The starting design was a nanobody set against a largely helical patch of ribonuclease VapC from an unclassified Sulfurimonas, with CDR2 doing most of the work.

Target: MALLIDTCIIIDYLRGNSKIDLSKEEILINPVVELEILQGVRNKREQKDALRLMESFGHLEYSTQCFNLAKILILRYSLSHSLKLPDALIAASCLIYDLPLWTYNTKDFAYIEGMRIYQEGNDDGK

Starting nanobody: EVQLVESGGGLVQAGGSLRLSCVASGITLGGRVMAWYRQPPGNERDWVATIYYEDTLYADSVKGRFTVSRDNAKNTLYLQMNSLEPEDTATYYCWDERRNIWGQGTLVTVSS

Folding the sequences together gives this model.
Amino acid sequence: MALLIDTCIIIDYLRGNSKIDLSKEEILINPVVELEILQGVRNKREQKDALRLMESFGHLEYSTQCFNLAKILILRYSLSHSLKLPDALIAASCLIYDLPLWTYNTKDFAYIEGMRIYQEGNDDGK
Amino acid sequence: EVQLVESGGGLVQAGGSLRLSCVASGITLGGRVMAWYRQPPGNERDWVATIYYEDTLYADSVKGRFTVSRDNAKNTLYLQMNSLEPEDTATYYCWDERRNIWGQGTLVTVSS
Repeated sequence: MALLIDTCIIIDYLRGNSKIDLSKEEILINPVVELEILQGVRNKREQKDALRLMESFGHLEYSTQCFNLAKILILRYSLSHSLKLPDALIAASCLIYDLPLWTYNTKDFAYIEGMRIYQEGNDDGK
Repeated sequence: EVQLVESGGGLVQAGGSLRLSCVASGITLGGRVMAWYRQPPGNERDWVATIYYEDTLYADSVKGRFTVSRDNAKNTLYLQMNSLEPEDTATYYCWDERRNIWGQGTLVTVSS
């Protein structure tokens, strides 16, 4: 199934976590995740590996509606749940494209109405 | 199959009002992000409004004049348009263009 993958998962994979299996799913990223990955690499070798890996991913474009929704999400959740700009932009992509999110930071997204959190190894194709 | 059917358009005098409807089938509108767009004759489609659950956001050009609402029991999205002006003349569409699912649209013509 197709899912949007958060920065933290990809960084962990690049640093050698062999338990992460990216081949099972159709992996999508948006521009925010792409830029956060590139900002988070520690050296030129990691940067090169990240660029190569992301060539294998689907790349969502960022629409005006994604930005408008991100504004709504910030208005709704920033004061109550400390929703940060990168997470709002990631959540907006998930909601607009109807995609589950794969992230270690489930608490940062679970309060957002309509979000689906991908559970690795869970057969929720029910 | 997902279908969106817009209705309620027509010819209206400047200063008038219209209510547009968008009836959905094949998806449930409740819990979805929905939007209204409009395409003026010979121009690109412009964003008009977005609704997320009970929260709404409007383009500056329509703010204060247009109101989006939905009736989840009827699976219907509404656009109430007040104080209409000739520049509001357009074909109005509901839906998110990123999903590539558009209805036929409903034409609103505002005469002076």

Numbering is sequential along each chain, not an antibody scheme. The nanobody's Tyr52 lay against the target's Leu69, Ile72, Leu73, Arg76, Leu95 and Glu113, while its Val33 packed on Leu69 and Ile96. Salt bridges joined the nanobody's Glu54 and Asp55 to the target's Arg76, and its Arg32 to Asp98. Every structure here, and every gain, loss or lack of change, is a computed estimate rather than a measurement.

All swaps were in the nanobody, and the contact partners named belong to the target. Each mutant was made from and compared with the parent sequence, the best design up to that point.

## Mutant 1

With Val33Leu, Tyr53Ile and Asp55Met, predicted binding was greatly reduced. No reliable pose emerged, so the new contacts were unknown. Methionine could not reproduce Asp55's salt bridge to Arg76, one plausible cost.

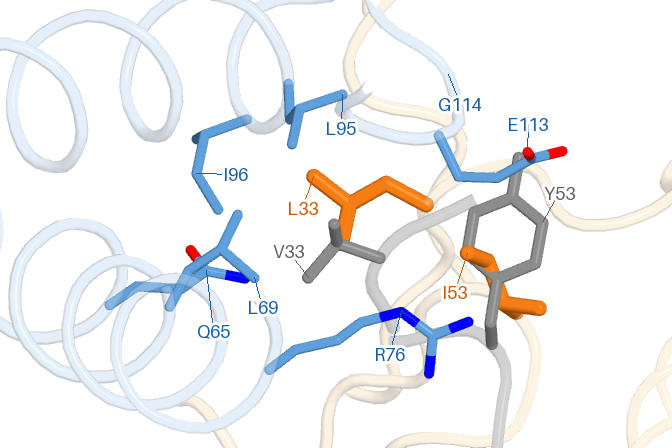
Val33Leu and Tyr53Ile near Leu69, Ile96 and Glu113, with old side chains gray, new ones orange and target residues blue. In every panel, a dashed line is a polar contact in that particular model; the text goes by what most predictions agree on, which may be fewer bonds.

## Mutant 2

Val33Thr, Tyr53Asn and Leu57Tyr gave much lower predicted affinity and no dependable pose. Threonine brought a hydroxyl to a position facing Leu69 and Ile96, and tyrosine may have been too bulky where Leu57 had met Asn68, Lys71 and Ile72.

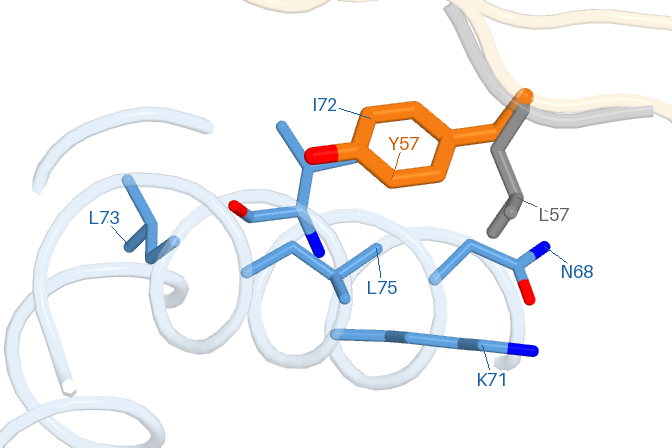
Leu57Tyr overlaid on the parent's pose, beside Asn68, Lys71 and Ile72.

## Mutant 3

Val33Asn, Tyr53His and Leu57Tyr were computed to be strongly unfavorable, with the nanobody's placement uncertain. Again a polar group replaced valine opposite a hydrophobic patch, but the shared Tyr57 and the swap at 53 were equally possible causes.

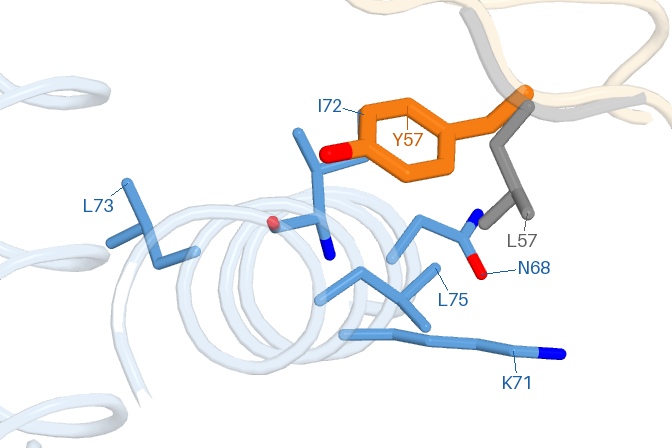
Leu57Tyr superposed on the parent's pose, near Asn68, Ile72 and Leu75.

## Mutant 4

Predicted binding fell sharply with Arg32Tyr, Glu54Arg and Leu57Gly, and no pose could be trusted. The swaps removed the charge pairings with Asp98 and Arg76, and Arg54 would presumably have repelled the latter.

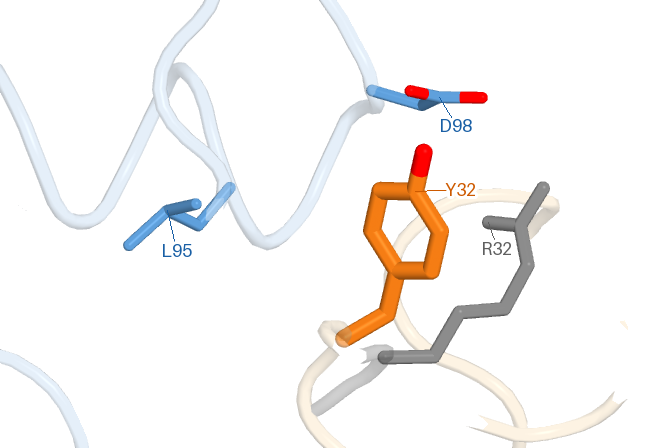
Arg32Tyr overlaid on the parent's pose, near Leu95 and Asp98.

## Mutant 5

Val33Leu, Tyr52Asp and Tyr53Ile left predicted affinity far lower, without a credible complex. Tyr52 was the likeliest loss: a short, charged aspartate is a poor substitute for a ring lying among leucines and an isoleucine.

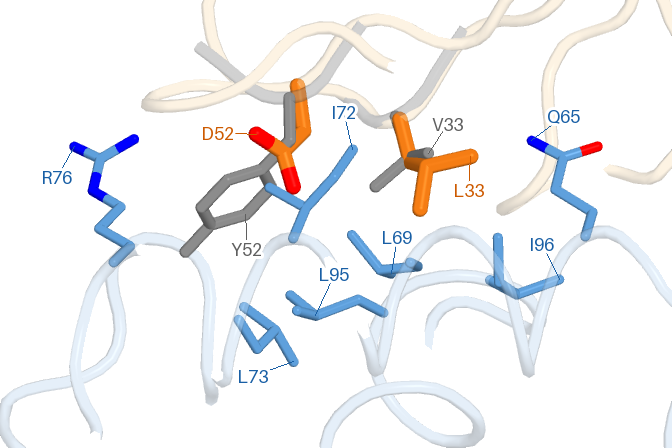
Tyr52Asp and Val33Leu laid onto the parent's pose, with Leu69, Ile72, Leu73 and Leu95.

## Mutant 6

Ala35Thr and Arg99Ile left predicted binding essentially unchanged, and the parent sequence was kept. Ala35 had only grazed Gln65, whereas threonine hydrogen-bonded to it, perhaps merely replacing a bond to water. Neither residue at 99 held a lasting contact.

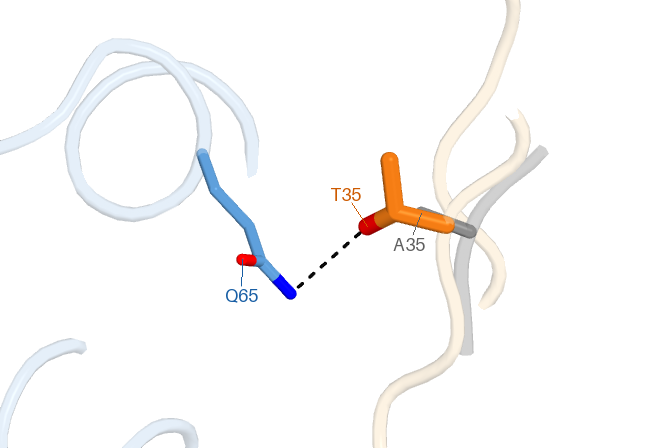
Ala35Thr beside Gln65.

## Mutant 7

The combination of Tyr52Trp, Glu54Val and Leu57Asp was computed to be highly unfavorable. The pose was unresolved, but tryptophan may have overfilled Tyr52's site. Valine also gave up a salt bridge to Arg76, and aspartate put charge where leucine had packed on Ile72.

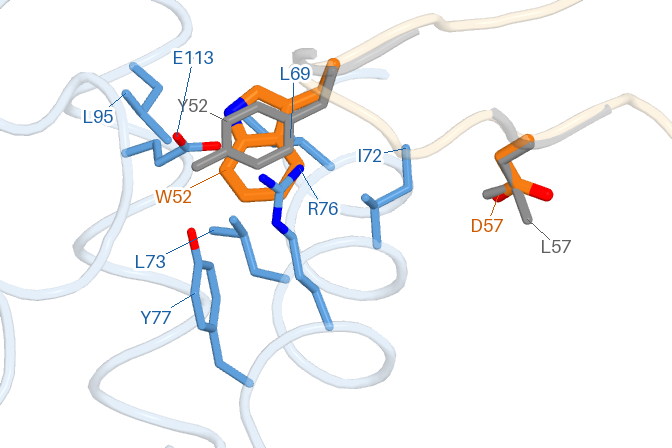
Tyr52Trp and Leu57Asp overlaid on the parent's pose, with Leu69, Ile72 and Arg76.

## Mutant 8

Met34Ile and Tyr53Pro greatly reduced predicted binding and yielded no convincing pose. Met34 had hardly reached Gln65, while Tyr53 had packed on Glu113 and hydrogen-bonded to the Gly114 backbone. Proline may also have distorted the loop next to Tyr52.

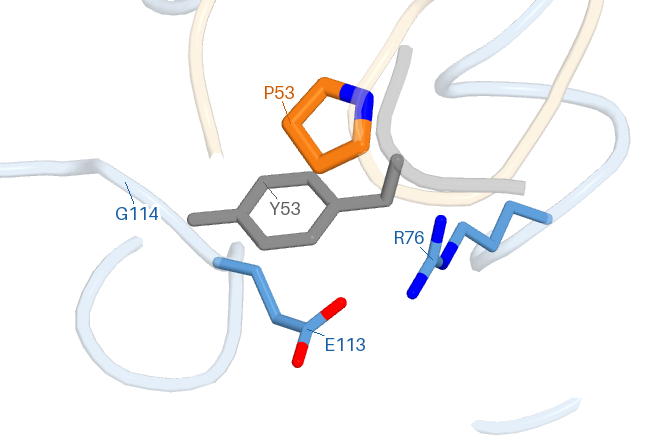
Tyr53Pro laid onto the parent's pose, near Arg76, Glu113 and Gly114.

## Mutant 9

For Met34Phe, Tyr52Asp and Thr56Val, predicted affinity was much lower and the binding mode undefined. Met34 and Thr56 had only brushed Gln65 and Ile72, respectively, so suspicion again fell on losing the Tyr52 ring.

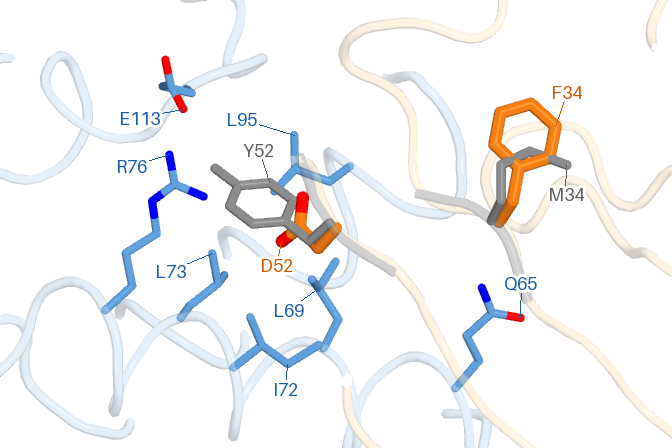
Tyr52Asp and Met34Phe overlaid on the parent's pose, with Gln65, Leu69 and Ile72.

## Mutant 10

Tyr53Ile, Leu57Gly and Arg99Lys improved predicted binding, and this became the parent sequence. Ile53 lost tyrosine's bond to the Gly114 backbone but packed on Arg76 as well as Glu113, whose aliphatic stems can suit a nonpolar neighbor. Gly57 gave up most of leucine's packing, and Lys99 just reached Asp98.

Elsewhere, the nanobody's Trp47 gained packing on Thr64 and Gln65, its Thr50 traded Ile72 for a hydrogen bond to Gln65, and its Glu54 no longer sat close to the like-charged Glu113. This suggested a reseating of the nanobody that no single swap could be credited with.

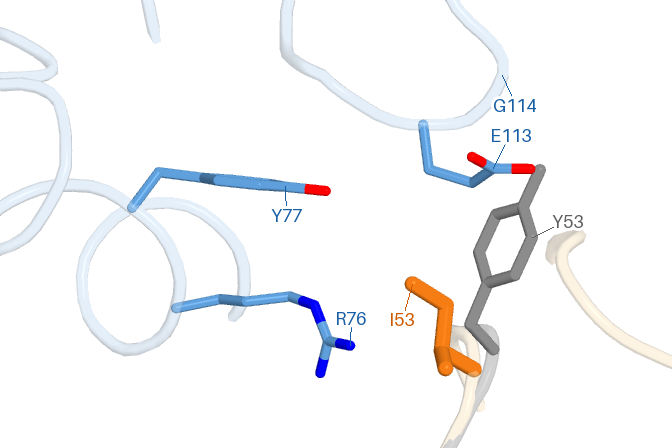
Tyr53Ile with Arg76, Tyr77, Glu113 and Gly114.

## Mutant 11

Gly30Ser, Val33Leu and Asp55Met sent predicted affinity far lower, leaving no reliable pose. Gly30 had made no persistent contact, and Val33 now touched its hydrophobic patch only lightly. Asp55 had still packed on Ile72 and paired with Arg76, making its charge the most obvious loss.

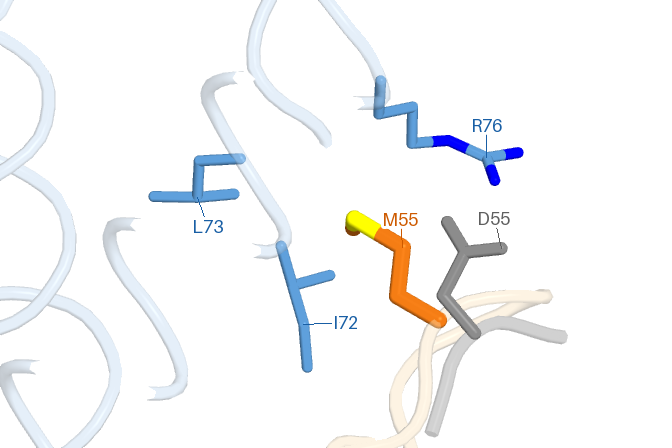
Asp55Met overlaid on the parent's pose, near Ile72, Leu73 and Arg76.

## Mutant 12

Together, Gly31Asp, Ile53Gln and Trp95Ser were computed to be very unfavorable, with an uncertain pose. Serine could hardly replace Trp95's packing on Ile96, Asp31 risked repelling Glu113, and glutamine made a packing position polar.

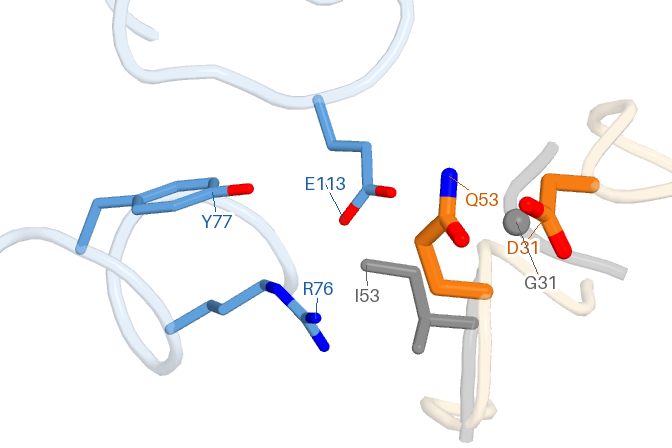
Ile53Gln and Gly31Asp with Arg76, Tyr77 and Glu113.

## Mutant 13

Predicted binding was heavily reduced by Val33Thr, Asp55Tyr and Tyr58Gln, and the complex was poorly defined. Val33 and Tyr58 had made only glancing contacts, which pointed once more to the missing carboxylate opposite Arg76.

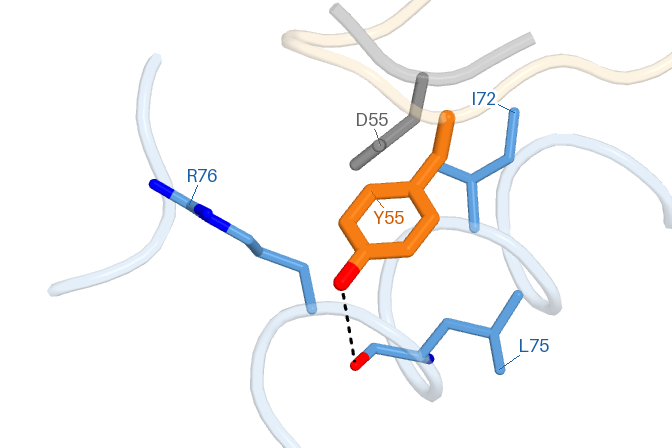
Asp55Tyr near Ile72, Leu75 and Arg76.

## Mutant 14

Thr50Asn, Ile53Leu and Asp55Val also gave much lower predicted affinity and no trustworthy pose. Valine might have packed on Ile72 but could not pair with Arg76. The other swaps may have disturbed Thr50's bond to Gln65 and the fit against Glu113.

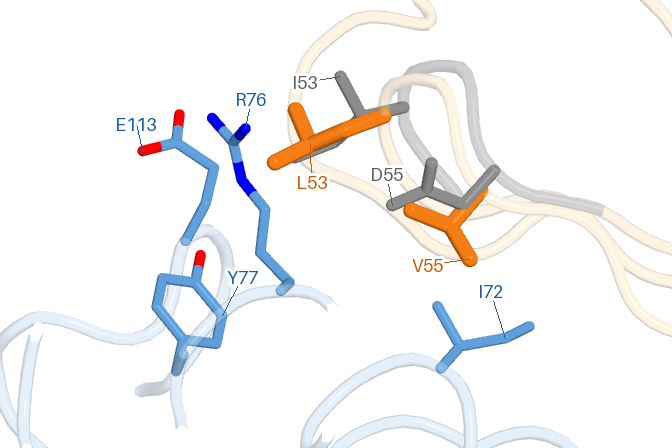
Asp55Val and Ile53Leu with Ile72, Arg76 and Glu113.

## Mutant 15

With Arg32Lys, Val33Leu and Glu97Asn, predicted affinity was higher, and all were carried into a new parent sequence. Lys32 packed on and salt-bridged Glu113, where arginine had paired with Asp98. Leu33 packed against Leu69, Leu95 and Ile96, which the shorter valine had only skimmed. Asn97 removed a negative charge near Asp98 and hydrogen-bonded to the Leu95 backbone.

Any of these could have helped. Leu33's earlier setbacks had all come alongside a loss of Tyr52 or Asp55, so those partners were probably responsible.

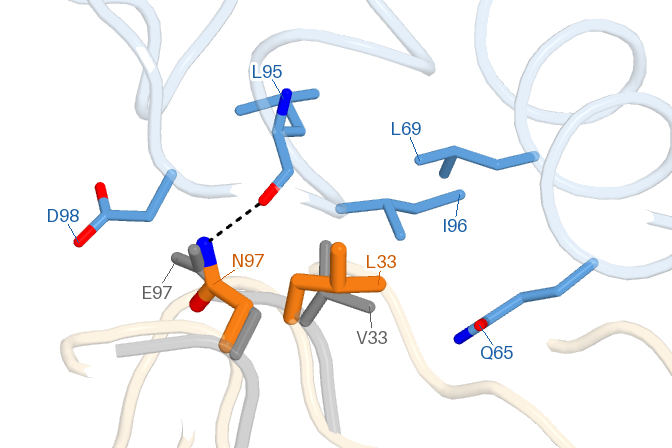
Val33Leu and Glu97Asn with Leu69, Leu95, Ile96 and Asp98.

## Mutant 16

Gly31Lys and Ile53Arg were computed to be strongly unfavorable. Lys31, like glycine, found no stable partner. Arg53 kept the packing on Arg76 and Glu113 and salt-bridged the latter, but its charge lay close to Arg76. The nanobody also lost Leu33's packing on Ile96 and Lys99's backbone hydrogen bond to Asp98. Repulsion and displacement plausibly outweighed the new bridge.

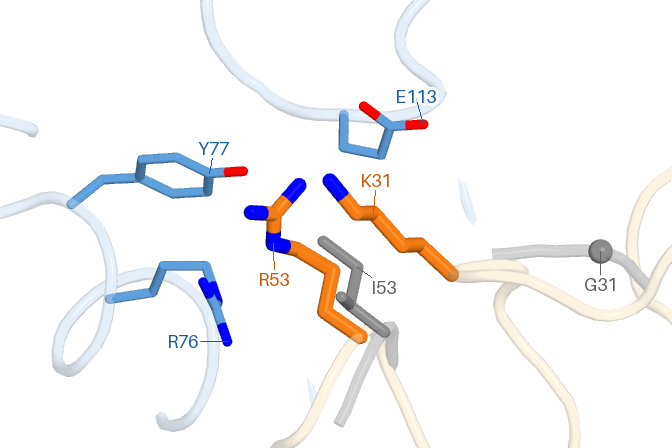
Ile53Arg and Gly31Lys with Arg76, Tyr77 and Glu113.

## Mutant 17

Predicted binding was improved by Met34Asn and Gly57Ala, and both were kept. Position 34 had no lasting contact before or after. Gly57 had barely met Ile72, whereas alanine's methyl packed on Asn68. The nanobody's Lys63 no longer lay near the like-charged Lys71, and its Lys32 lost packing on Glu113 but kept the salt bridge. Ala57 offered the more direct explanation, though an indirect effect of Asn34 remained possible.

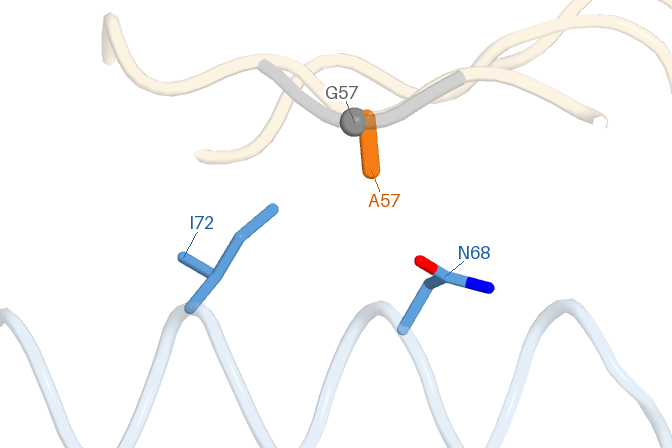
Gly57Ala beside Asn68 and Ile72.

## What the target wants

Mutant 17 was the best design overall, with far higher predicted affinity than the start and a confidently modelled interface.

Final nanobody: EVQLVESGGGLVQAGGSLRLSCVASGITLGGKLNAWYRQPPGNERDWVATIYIEDTAYADSVKGRFTVSRDNAKNTLYLQMNSLEPEDTATYYCWDNRKNIWGQGTLVTVSS

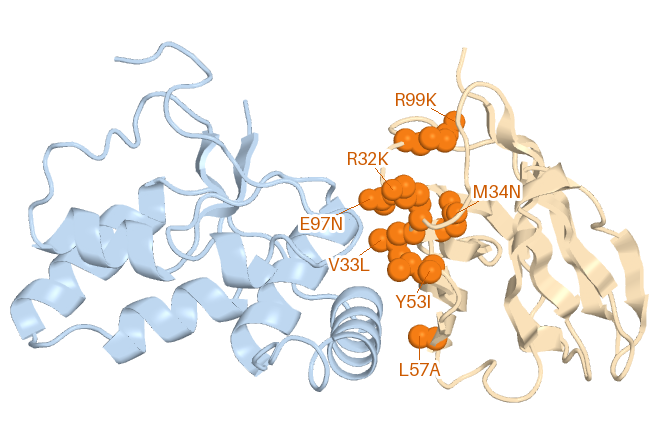
The final complex, target pale blue and nanobody pale orange, with side chains that differ from the start as orange spheres.

The predictions favored covering the target's hydrophobic patch of Leu69, Ile72, Leu73, Leu95 and Ile96 with the nanobody's Tyr52, Leu33 and Trp95. Tyr52 also hydrogen-bonded to Tyr77 and the Glu113 backbone. Around that core they favored complementary charges, Asp55 for Arg76 and Lys32 for Glu113, with a nonpolar Ile53 against both target residues. Small Ala57 suited Asn68, neutral Asn97 suited the Leu95 backbone near Asp98, and Tyr37, Trp47 and Thr50 engaged Gln65.

Every mutant that replaced Tyr52 or Asp55, made position 33 polar, put tyrosine at 57, or placed arginine at 53 or 54 had much lower predicted affinity. Those are the changes the predictions argued against, although none was tested alone.